# Tuning an antibody Fv against a DUF1893 protein

A phenylalanine on a helix, just after a lysine, marks this site on the DUF1893 domain-containing protein from Haliovirga abyssi. The binder is an antibody Fv. Every structure and every effect on binding here is computed, not measured.

Target: MQDTMRILKNNEIIFRSRKKWIYPLFDAEIFIEKFNLNTEEIEIEDKIIGKAAAAFIIKMNVKKIYAHLLSELAKELLEKYNIEYKYDKIVKRINCKTEELFNKEDDVEKIVKILKERVKEN

Starting Fv: VH: EVQLQQPGPVLVKPGASVRMSCKASGYDILYHEMNWVKQSHGKSLEWIGIIAFVGGFTKYNQKFKGKATLTVDTSSSTAYMELNSLTSEDSAVYYCTRLDIDVPFLDLKDYWGQGTSVTVSS VL: DVVLTQTPLSLPVNIGDQASISCKSTKSLLSSSGRNLLDWYLQKPGQSPQLLIYLASNRASGVPDRFSGSGSGTDFTLKISRVEAEDLGVYYCFQSYGDPTFGSGTKLEIK

Modelled complex:
Amino acid sequence: MQDTMRILKNNEIIFRSRKKWIYPLFDAEIFIEKFNLNTEEIEIEDKIIGKAAAAFIIKMNVKKIYAHLLSELAKELLEKYNIEYKYDKIVKRINCKTEELFNKEDDVEKIVKILKERVKEN
Amino acid sequence: EVQLQQPGPVLVKPGASVRMSCKASGYDILYHEMNWVKQSHGKSLEWIGIIAFVGGFTKYNQKFKGKATLTVDTSSSTAYMELNSLTSEDSAVYYCTRLDIDVPFLDLKDYWGQGTSVTVSS
Amino acid sequence: DVVLTQTPLSLPVNIGDQASISCKSTKSLLSSSGRNLLDWYLQKPGQSPQLLIYLASNRASGVPDRFSGSGSGTDFTLKISRVEAEDLGVYYCFQSYGDPTFGSGTKLEIK
């Protein structure tokens, strides 16, 4: 799969990205708003969902996800917010800076705020 | 190299319809949207609408709802705009353009077709 | 809907002059991520528009550093520090915060 992230509706792909890290989710947020999509009718499929990505998805009010690789940290957060999820593989932690940064942070609003600040620095 | 090819000038009668093409090349269209812009002679640019190649979702400027219809053919990498019920007010240059500028973190170079001049003559 | 008002509508200059163009929006263009969704385009005679400035202050690829953008919220400015002949044309501001709209345009021309 060349795509790193997709949005599906009724099992049809309606959005796709091959950008890395959190950038596909930022684009997805804009796409959802641009076309007034009902976030309860869509699913986000992503190659890798760590805690930061999970927080962003929760903030977007998306209720269903499919991760090819999911972290335990992300899983715990998704369960806390009653997000329907499935995955192919699960690991304790994803090896990246944002997973380390948010290891002990469960406040979705705070996580998303920090993500947006770090994206500006890039 | 990214190119957006549009047909040359067209002359049409009032009351008719016209369908113009925008053939995209040099990039993977499934990751992008296409915008359409009107420019009447000596006047400002007006955004008509946007269409996603994946899923066919559209959004129109309210002024052009019912006037313009946007479609895509992914197999030919071509976006189309149809204008109906033509009047002299529809005489303009019509551009297709890839305006991904409102999305953070794109490497931003906009791409514009050369424009199709539509003349509605009695 | 968002209306962009440019001033002046016509800006006669001599080569080498500084030029300044204002764009005012009826609604704030500052997104929740802290970005101003306001861009500037130049349309030279006989050409398609081309991007100059994105997100209020960032120069697009290949744009000379004599072009600078500033402002936030509802008030934005494009400046050209030293006008050259190739800068002549019509300048448009553009917003994508709401349904996209273009400003009225400012024609930069020789006195």

H: and L: mark the heavy and light chains, each numbered sequentially, and target residues have no prefix. The phenylalanine is Phe35, initially surrounded by CDR-H2 side chains, while H:Glu33 forms a salt bridge with Lys34. Each variant is compared with the parent sequence, the best design so far.

## 1. Substitutions in CDR-H1, H2 and L1

The substitutions are H:Tyr31→Met, H:Phe57→Lys, L:Gly34→Ala and L:Arg35→Pro. H:Tyr31 hydrogen-bonds to Asp3 and lies along Arg16, Ser17 and Arg18, while H:Phe57 covers Ile14, Phe35 and Leu37. The light-chain pair hardly engages.

In a word, the prediction is worse, and by far. No reliable pose emerges, so contacts cannot assign blame. The parent sequence stays.

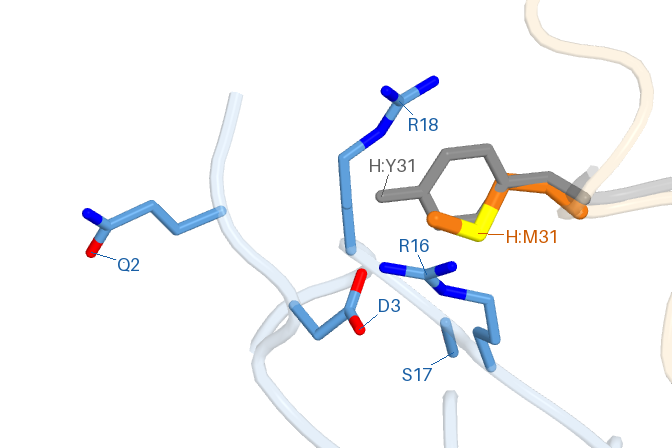
H:Tyr31→Met near Asp3 and Arg16 to Arg18, with the old side chain gray, the new one orange and target residues blue. These views use one predicted model apiece and draw its polar contacts as dashes; the text follows the consensus of the predictions, so the two can differ.

## 2. Position 57 in CDR-H2

H:Phe57→Leu replaces the ring resting against Ile14, Phe35 and Leu37.

Under this substitution, predicted affinity goes up. Leucine keeps Ile14 and Phe35 and trades Leu37 for Phe31, while H:Lys59 gains a hydrogen bond to the Lys34 backbone. A smaller, branched hydrophobe probably fits this nonpolar patch more closely. It is carried forward.

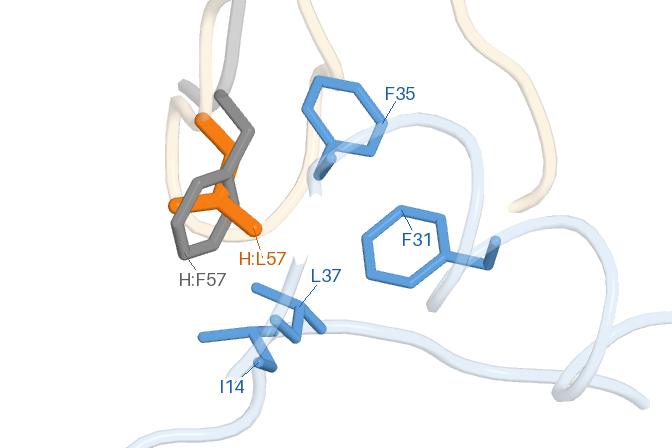
H:Phe57→Leu among Ile14, Phe31, Phe35 and Leu37.

## 3. CDR-H2 and CDR-L1

H:Val54→Ala accompanies L:Ser31→Asn. The valine touches Ile13, Phe15 and Arg16, whereas the serine has no lasting contact.

The pair is predicted to help binding, and both are kept. H:Ala54 retains only Arg16 and L:Asn31 stays unengaged, but H:Ala52 now meets Phe31 and Phe35. Less bulk may let CDR-H2 settle closer, though neither substitution is tested alone.

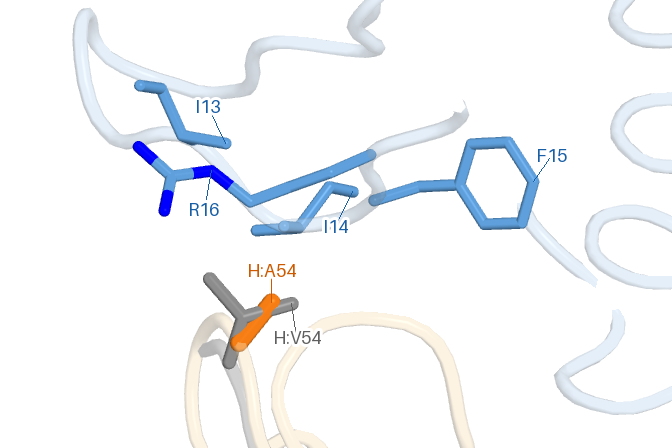
H:Val54→Ala beside the strand from Ile13 to Arg16.

## 4. CDR-H1 and CDR-H3

H:Tyr31→Phe removes the hydroxyl from Asp3's partner, and H:Ile101→Leu reshapes a side chain touching Ile30.

Computed for this variant: weaker binding, so it is dropped. H:Phe31 still lies along Arg16 to Arg18 but loses Asp3, and H:Leu101 only grazes Asp27 and Ile30. Either loss could outweigh a new backbone hydrogen bond from L:Ser33 to Lys120.

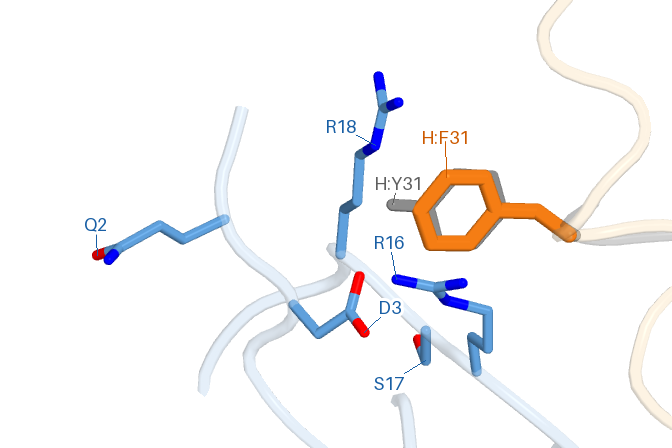
H:Tyr31→Phe near Asp3, Arg16, Ser17 and Arg18.

## 5. Positions 30, 57, 101 and 33

This variant combines H:Leu30→Val, H:Leu57→Lys, H:Ile101→Phe and L:Ser33→Asn. The old residues contact Arg16, the Phe35 patch, Ile30 and Lys116, respectively.

The modelled verdict is much worse, and the parent sequence stands. H:Val30 and L:Asn33 keep their partners, and H:Phe101 moves to Lys34. H:Lys57 loses Ile14 and Phe31 and approaches the like-charged Lys9. Poorer hydrophobic cover plus repulsion is a plausible cause.

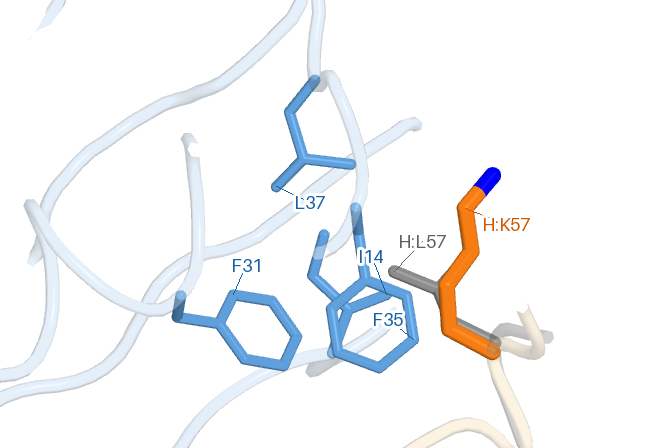
H:Leu57→Lys with Ile14, Phe31, Phe35 and Leu37.

## 6. Across the heavy-chain loops

Here the substitutions are H:Asp28→Glu, H:Ile51→Leu, H:Lys59→Phe and H:Leu106→Tyr. H:Asp28 pairs with Arg18, H:Ile51 grazes Phe35, H:Lys59 holds Phe35 and the Lys34 backbone, and H:Leu106 touches Lys120.

Expected affinity falls sharply, and nothing is kept. H:Glu28 and H:Tyr106 preserve their contacts, but H:Leu51 disengages and H:Phe59, whose side chain cannot hydrogen-bond, moves to Leu37. The pose shifts, breaking the H:Glu33–Lys34 salt bridge and H:Ala52's packing. Disruption around Lys34 and Phe35 is probably costly.

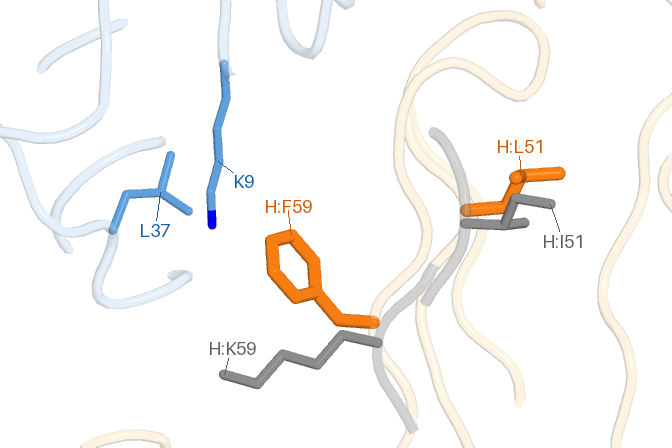
H:Lys59→Phe and H:Ile51→Leu with Lys9 and Leu37, the old binder overlaid on the new pose.

## 7. Around the Arg16 strand

H:Leu30→Tyr, H:Tyr31→Ser and H:Ala54→Glu all alter residues touching Arg16. With them comes H:Val103→Lys, where valine contacts Tyr23 and Phe26 and bonds through its backbone to Lys19.

The set is predicted to hurt binding badly and is discarded. H:Tyr30 keeps Arg16 and H:Glu54 forms a salt bridge with it, but H:Ser31 loses Asp3 and merely brushes the strand. H:Lys103 nears the like-charged Lys34, the pose shifts, and H:Asp28 releases Arg18. The new salt bridge apparently cannot compensate.

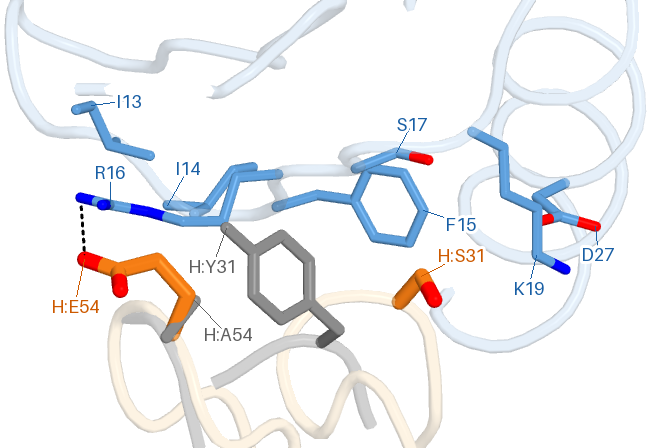
H:Tyr31→Ser and H:Ala54→Glu beside Ile13 to Ser17.

## 8. CDR-H3 and CDR-L1

H:Val103→Leu, H:Phe105→Tyr, H:Leu106→Asp and L:Ser33→Gln arrive together. H:Val103 holds Lys19, Tyr23 and Phe26, H:Phe105 is currently unengaged, H:Leu106 touches Lys120, and L:Ser33 hydrogen-bonds to Lys116.

The computation gives tighter binding, and all are carried forward. The new heavy-chain residues make little contact, and the H:Asp28–Arg18 bridge lapses. However, L:Gln33 lies against Phe26 and Ile30 and hydrogen-bonds to Glu29 and the Phe26 backbone, while the L:Ser32 backbone takes over Lys116. Glutamine's reach is a likely, though unisolated, explanation.

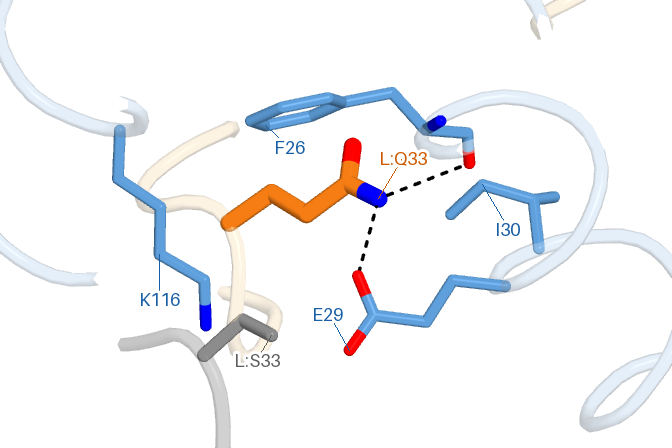
L:Ser33→Gln with Phe26, Glu29, Ile30 and Lys116.

## 9. Positions 101, 110, 37 and 98

H:Ile101→Ser, H:Asp110→Ser, L:Leu37→Val and L:Gly98→Arg replace residues that make no consistent target contact in the parent sequence.

Summed up, the prediction is better, and this becomes the parent sequence. The new residues also stay clear of the target. Yet H:Asp102 gains a salt bridge with Lys34, and H:Tyr105 meets Val119 and hydrogen-bonds to its backbone, although H:Pro104 leaves Tyr23. The effect seems indirect, perhaps a repositioning of CDR-H3.

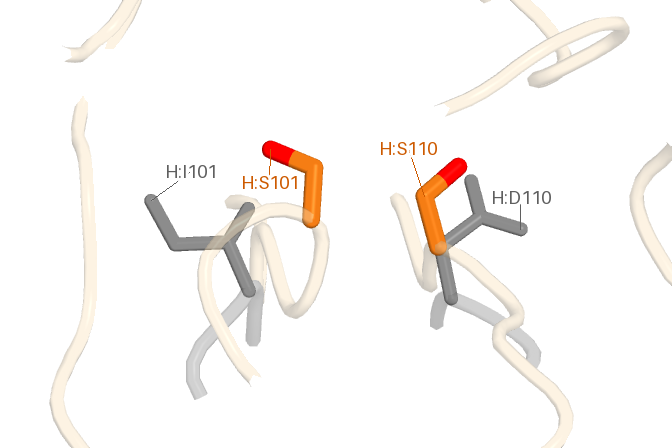
H:Ile101→Ser and H:Asp110→Ser, with no target residue near enough to draw.

## 10. Positions 28, 31, 54 and 105

The substitutions are H:Asp28→Glu, H:Tyr31→Pro, H:Ala54→Tyr and H:Tyr105→Ile. The first three sites contact Arg18, Asp3 with Arg16 to Arg18, and Arg16, respectively. H:Tyr105 rests on Tyr23 and Val119, bonding to the Val119 and Lys120 backbones.

Modelled affinity drops steeply, so the parent sequence remains. H:Tyr54 gains Ile14 and a hydrogen bond to Arg16, but H:Glu28 and H:Pro31 disengage, and H:Ile105 only skims Asn122. The pose shifts and H:Asp102 loses Lys34. Removing both original tyrosines probably unseats the binder.

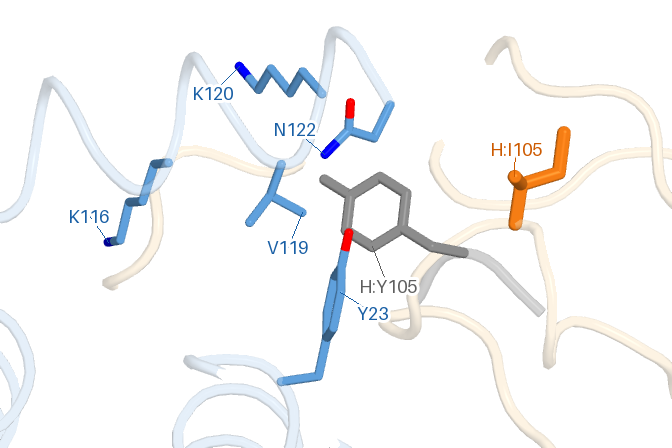
H:Tyr105→Ile near Tyr23, Val119, Lys120 and Asn122.

## 11. Positions 31 and 57

H:Tyr31→Gln changes the partner of Asp3, and H:Leu57→Gly removes the side chain covering Ile14, Phe31 and Phe35.

These changes are expected to hurt binding greatly and are not kept. H:Gln31 follows Arg16 to Arg18 and bonds to the Arg18 backbone, but misses Asp3. H:Gly57 scarcely reaches Phe35, probably leaving the patch underfilled. H:Tyr105 also moves from Val119 to Lys19 and Asp27.

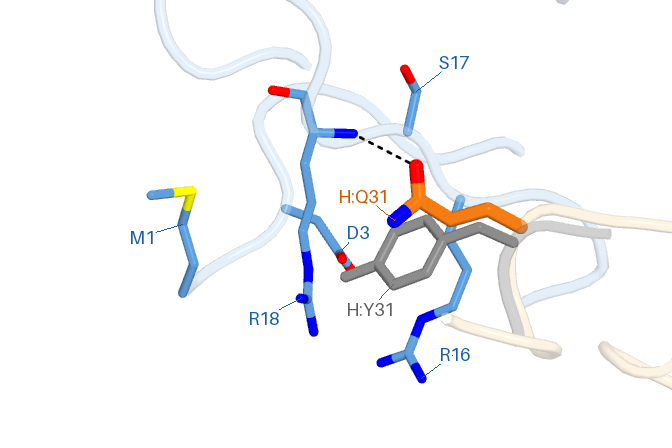
H:Tyr31→Gln near Asp3 and Arg16 to Arg18.

## 12. Position 55 in CDR-H2

H:Gly55→Tyr adds a ring where glycine lightly touches Ile13 and Ile14.

The computed result is weaker binding, and glycine stays. Tyrosine contacts Glu12 and Ile14, but in CDR-H3, H:Tyr105 loses its Val119 hydrogen bond and H:Asp106 loses a salt bridge it had formed with Lys19. Bulk here may tilt the binder, sacrificing distant contacts for local ones.

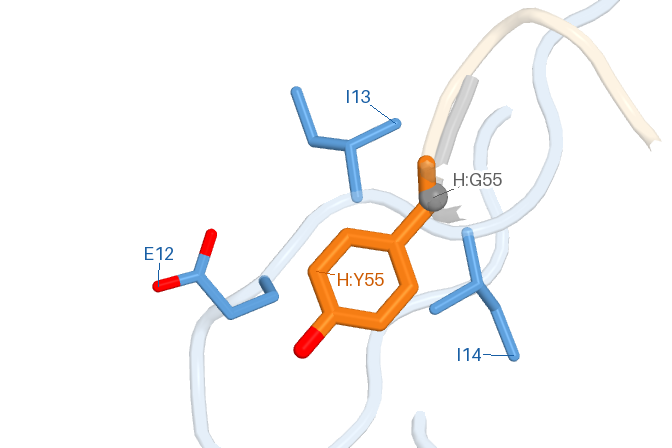
H:Gly55→Tyr beside Glu12, Ile13 and Ile14.

## 13. CDR-H2 with position 32 of CDR-L1

H:Ile50→Val, H:Gly55→Ile and H:Lys59→Thr join L:Ser32→Ala. H:Ile50 and H:Lys59 touch Phe35, the latter also bonding to the Lys34 backbone. H:Gly55 skirts Ile13 and Ile14, and L:Ser32 hydrogen-bonds to Glu29 and Lys116.

The short answer from the prediction is far worse, and the variant is dropped. H:Val50 and H:Thr59 preserve their contacts, but L:Ala32 loses Glu29. H:Ile55 meets Glu12 and Ile14 as tyrosine did, and again the Val119 hydrogen bond disappears, now with the H:Asp102–Lys34 bridge. Crowding at 55 and the missing serine hydroxyl may both contribute.

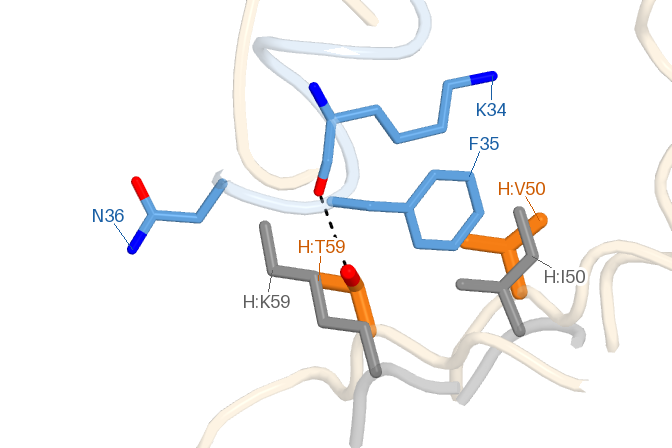
H:Lys59→Thr and H:Ile50→Val beside Lys34, Phe35 and Asn36.

## 14. CDR-H1, H3 and L1

This variant combines H:Asp28→Gly, H:Tyr31→Met, H:Tyr105→Ser and L:Asn31→His. The heavy-chain residues hold Arg18, Asp3 with Arg16 to Arg18, and the Val119 region, respectively, while L:Asn31 grazes Ile30.

Predicted affinity goes down a long way, and the parent sequence stands. L:His31 gains a hydrogen bond to the target's Glu33, but H:Gly28 and H:Ser105 lose contact and H:Met31 misses Asp3. Salt bridges from H:Asp102 and H:Asp106 vanish too. The accumulated polar losses probably dominate.

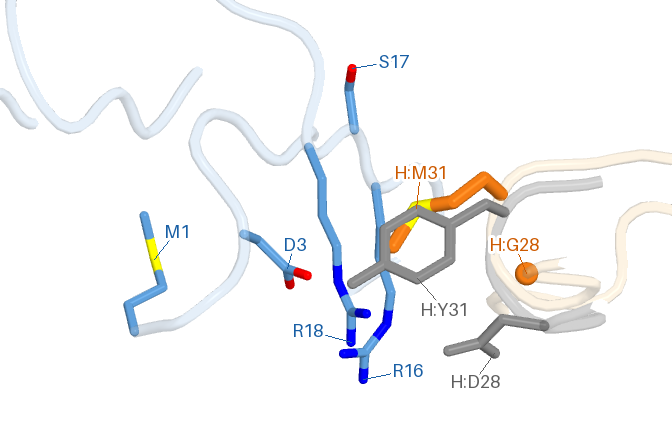
H:Tyr31→Met and H:Asp28→Gly near Asp3 and Arg16 to Arg18.

## What this target wants from a binder

The best design is variant 9, which also carries the substitutions of variants 2, 3 and 8. Its modelled interface is confident, and it is predicted to bind far better than the start.

Final Fv: VH: EVQLQQPGPVLVKPGASVRMSCKASGYDILYHEMNWVKQSHGKSLEWIGIIAFAGGLTKYNQKFKGKATLTVDTSSSTAYMELNSLTSEDSAVYYCTRLDSDLPYDDLKSYWGQGTSVTVSS VL: DVVLTQTPLSLPVNIGDQASISCKSTKSLLNSQGRNVLDWYLQKPGQSPQLLIYLASNRASGVPDRFSGSGSGTDFTLKISRVEAEDLGVYYCFQSYRDPTFGSGTKLEIK

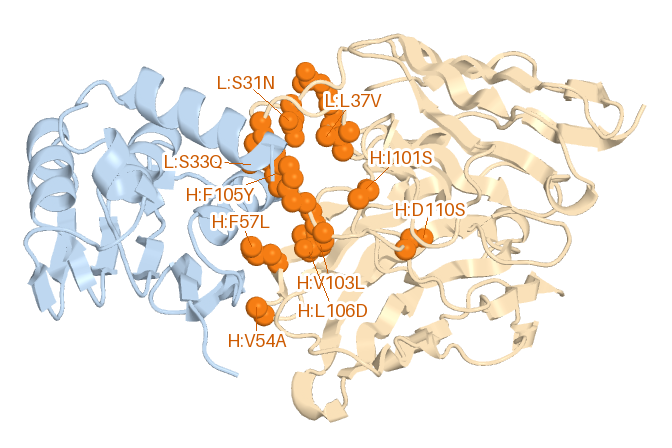
The whole final complex, with the target pale blue, the binder pale orange and side chains that differ from the start as orange spheres.

The predictions favor compact hydrophobic cover for Ile14, Phe31 and Phe35, with leucine at H:57 supported by H:Ile50 and H:Ala52. Nearby positions seem best kept small, with alanine at H:54 and glycine at H:55. H:Lys59 adds a hydrogen bond to the Lys34 backbone.

Around this core, they favor acids facing the target's basic residues: H:Asp28 for Arg18, H:Glu33 and H:Asp102 for Lys34, and H:Asp106 for Lys19. Tyrosines supply both packing and hydrogen bonds, H:Tyr31 at Asp3 and the Arg16 strand, and H:Tyr105 at Tyr23 and Val119. Every variant replacing either tyrosine fares worse, although none does so alone. Polar L:Ser32 and L:Gln33 engage Glu29 and its surroundings.

The predictions argue against bulk at H:55 and, less directly, against lysine or glycine at H:57, phenylalanine at H:59 and positive charge near Lys34. A new local contact is seldom worth having if established ones elsewhere are lost.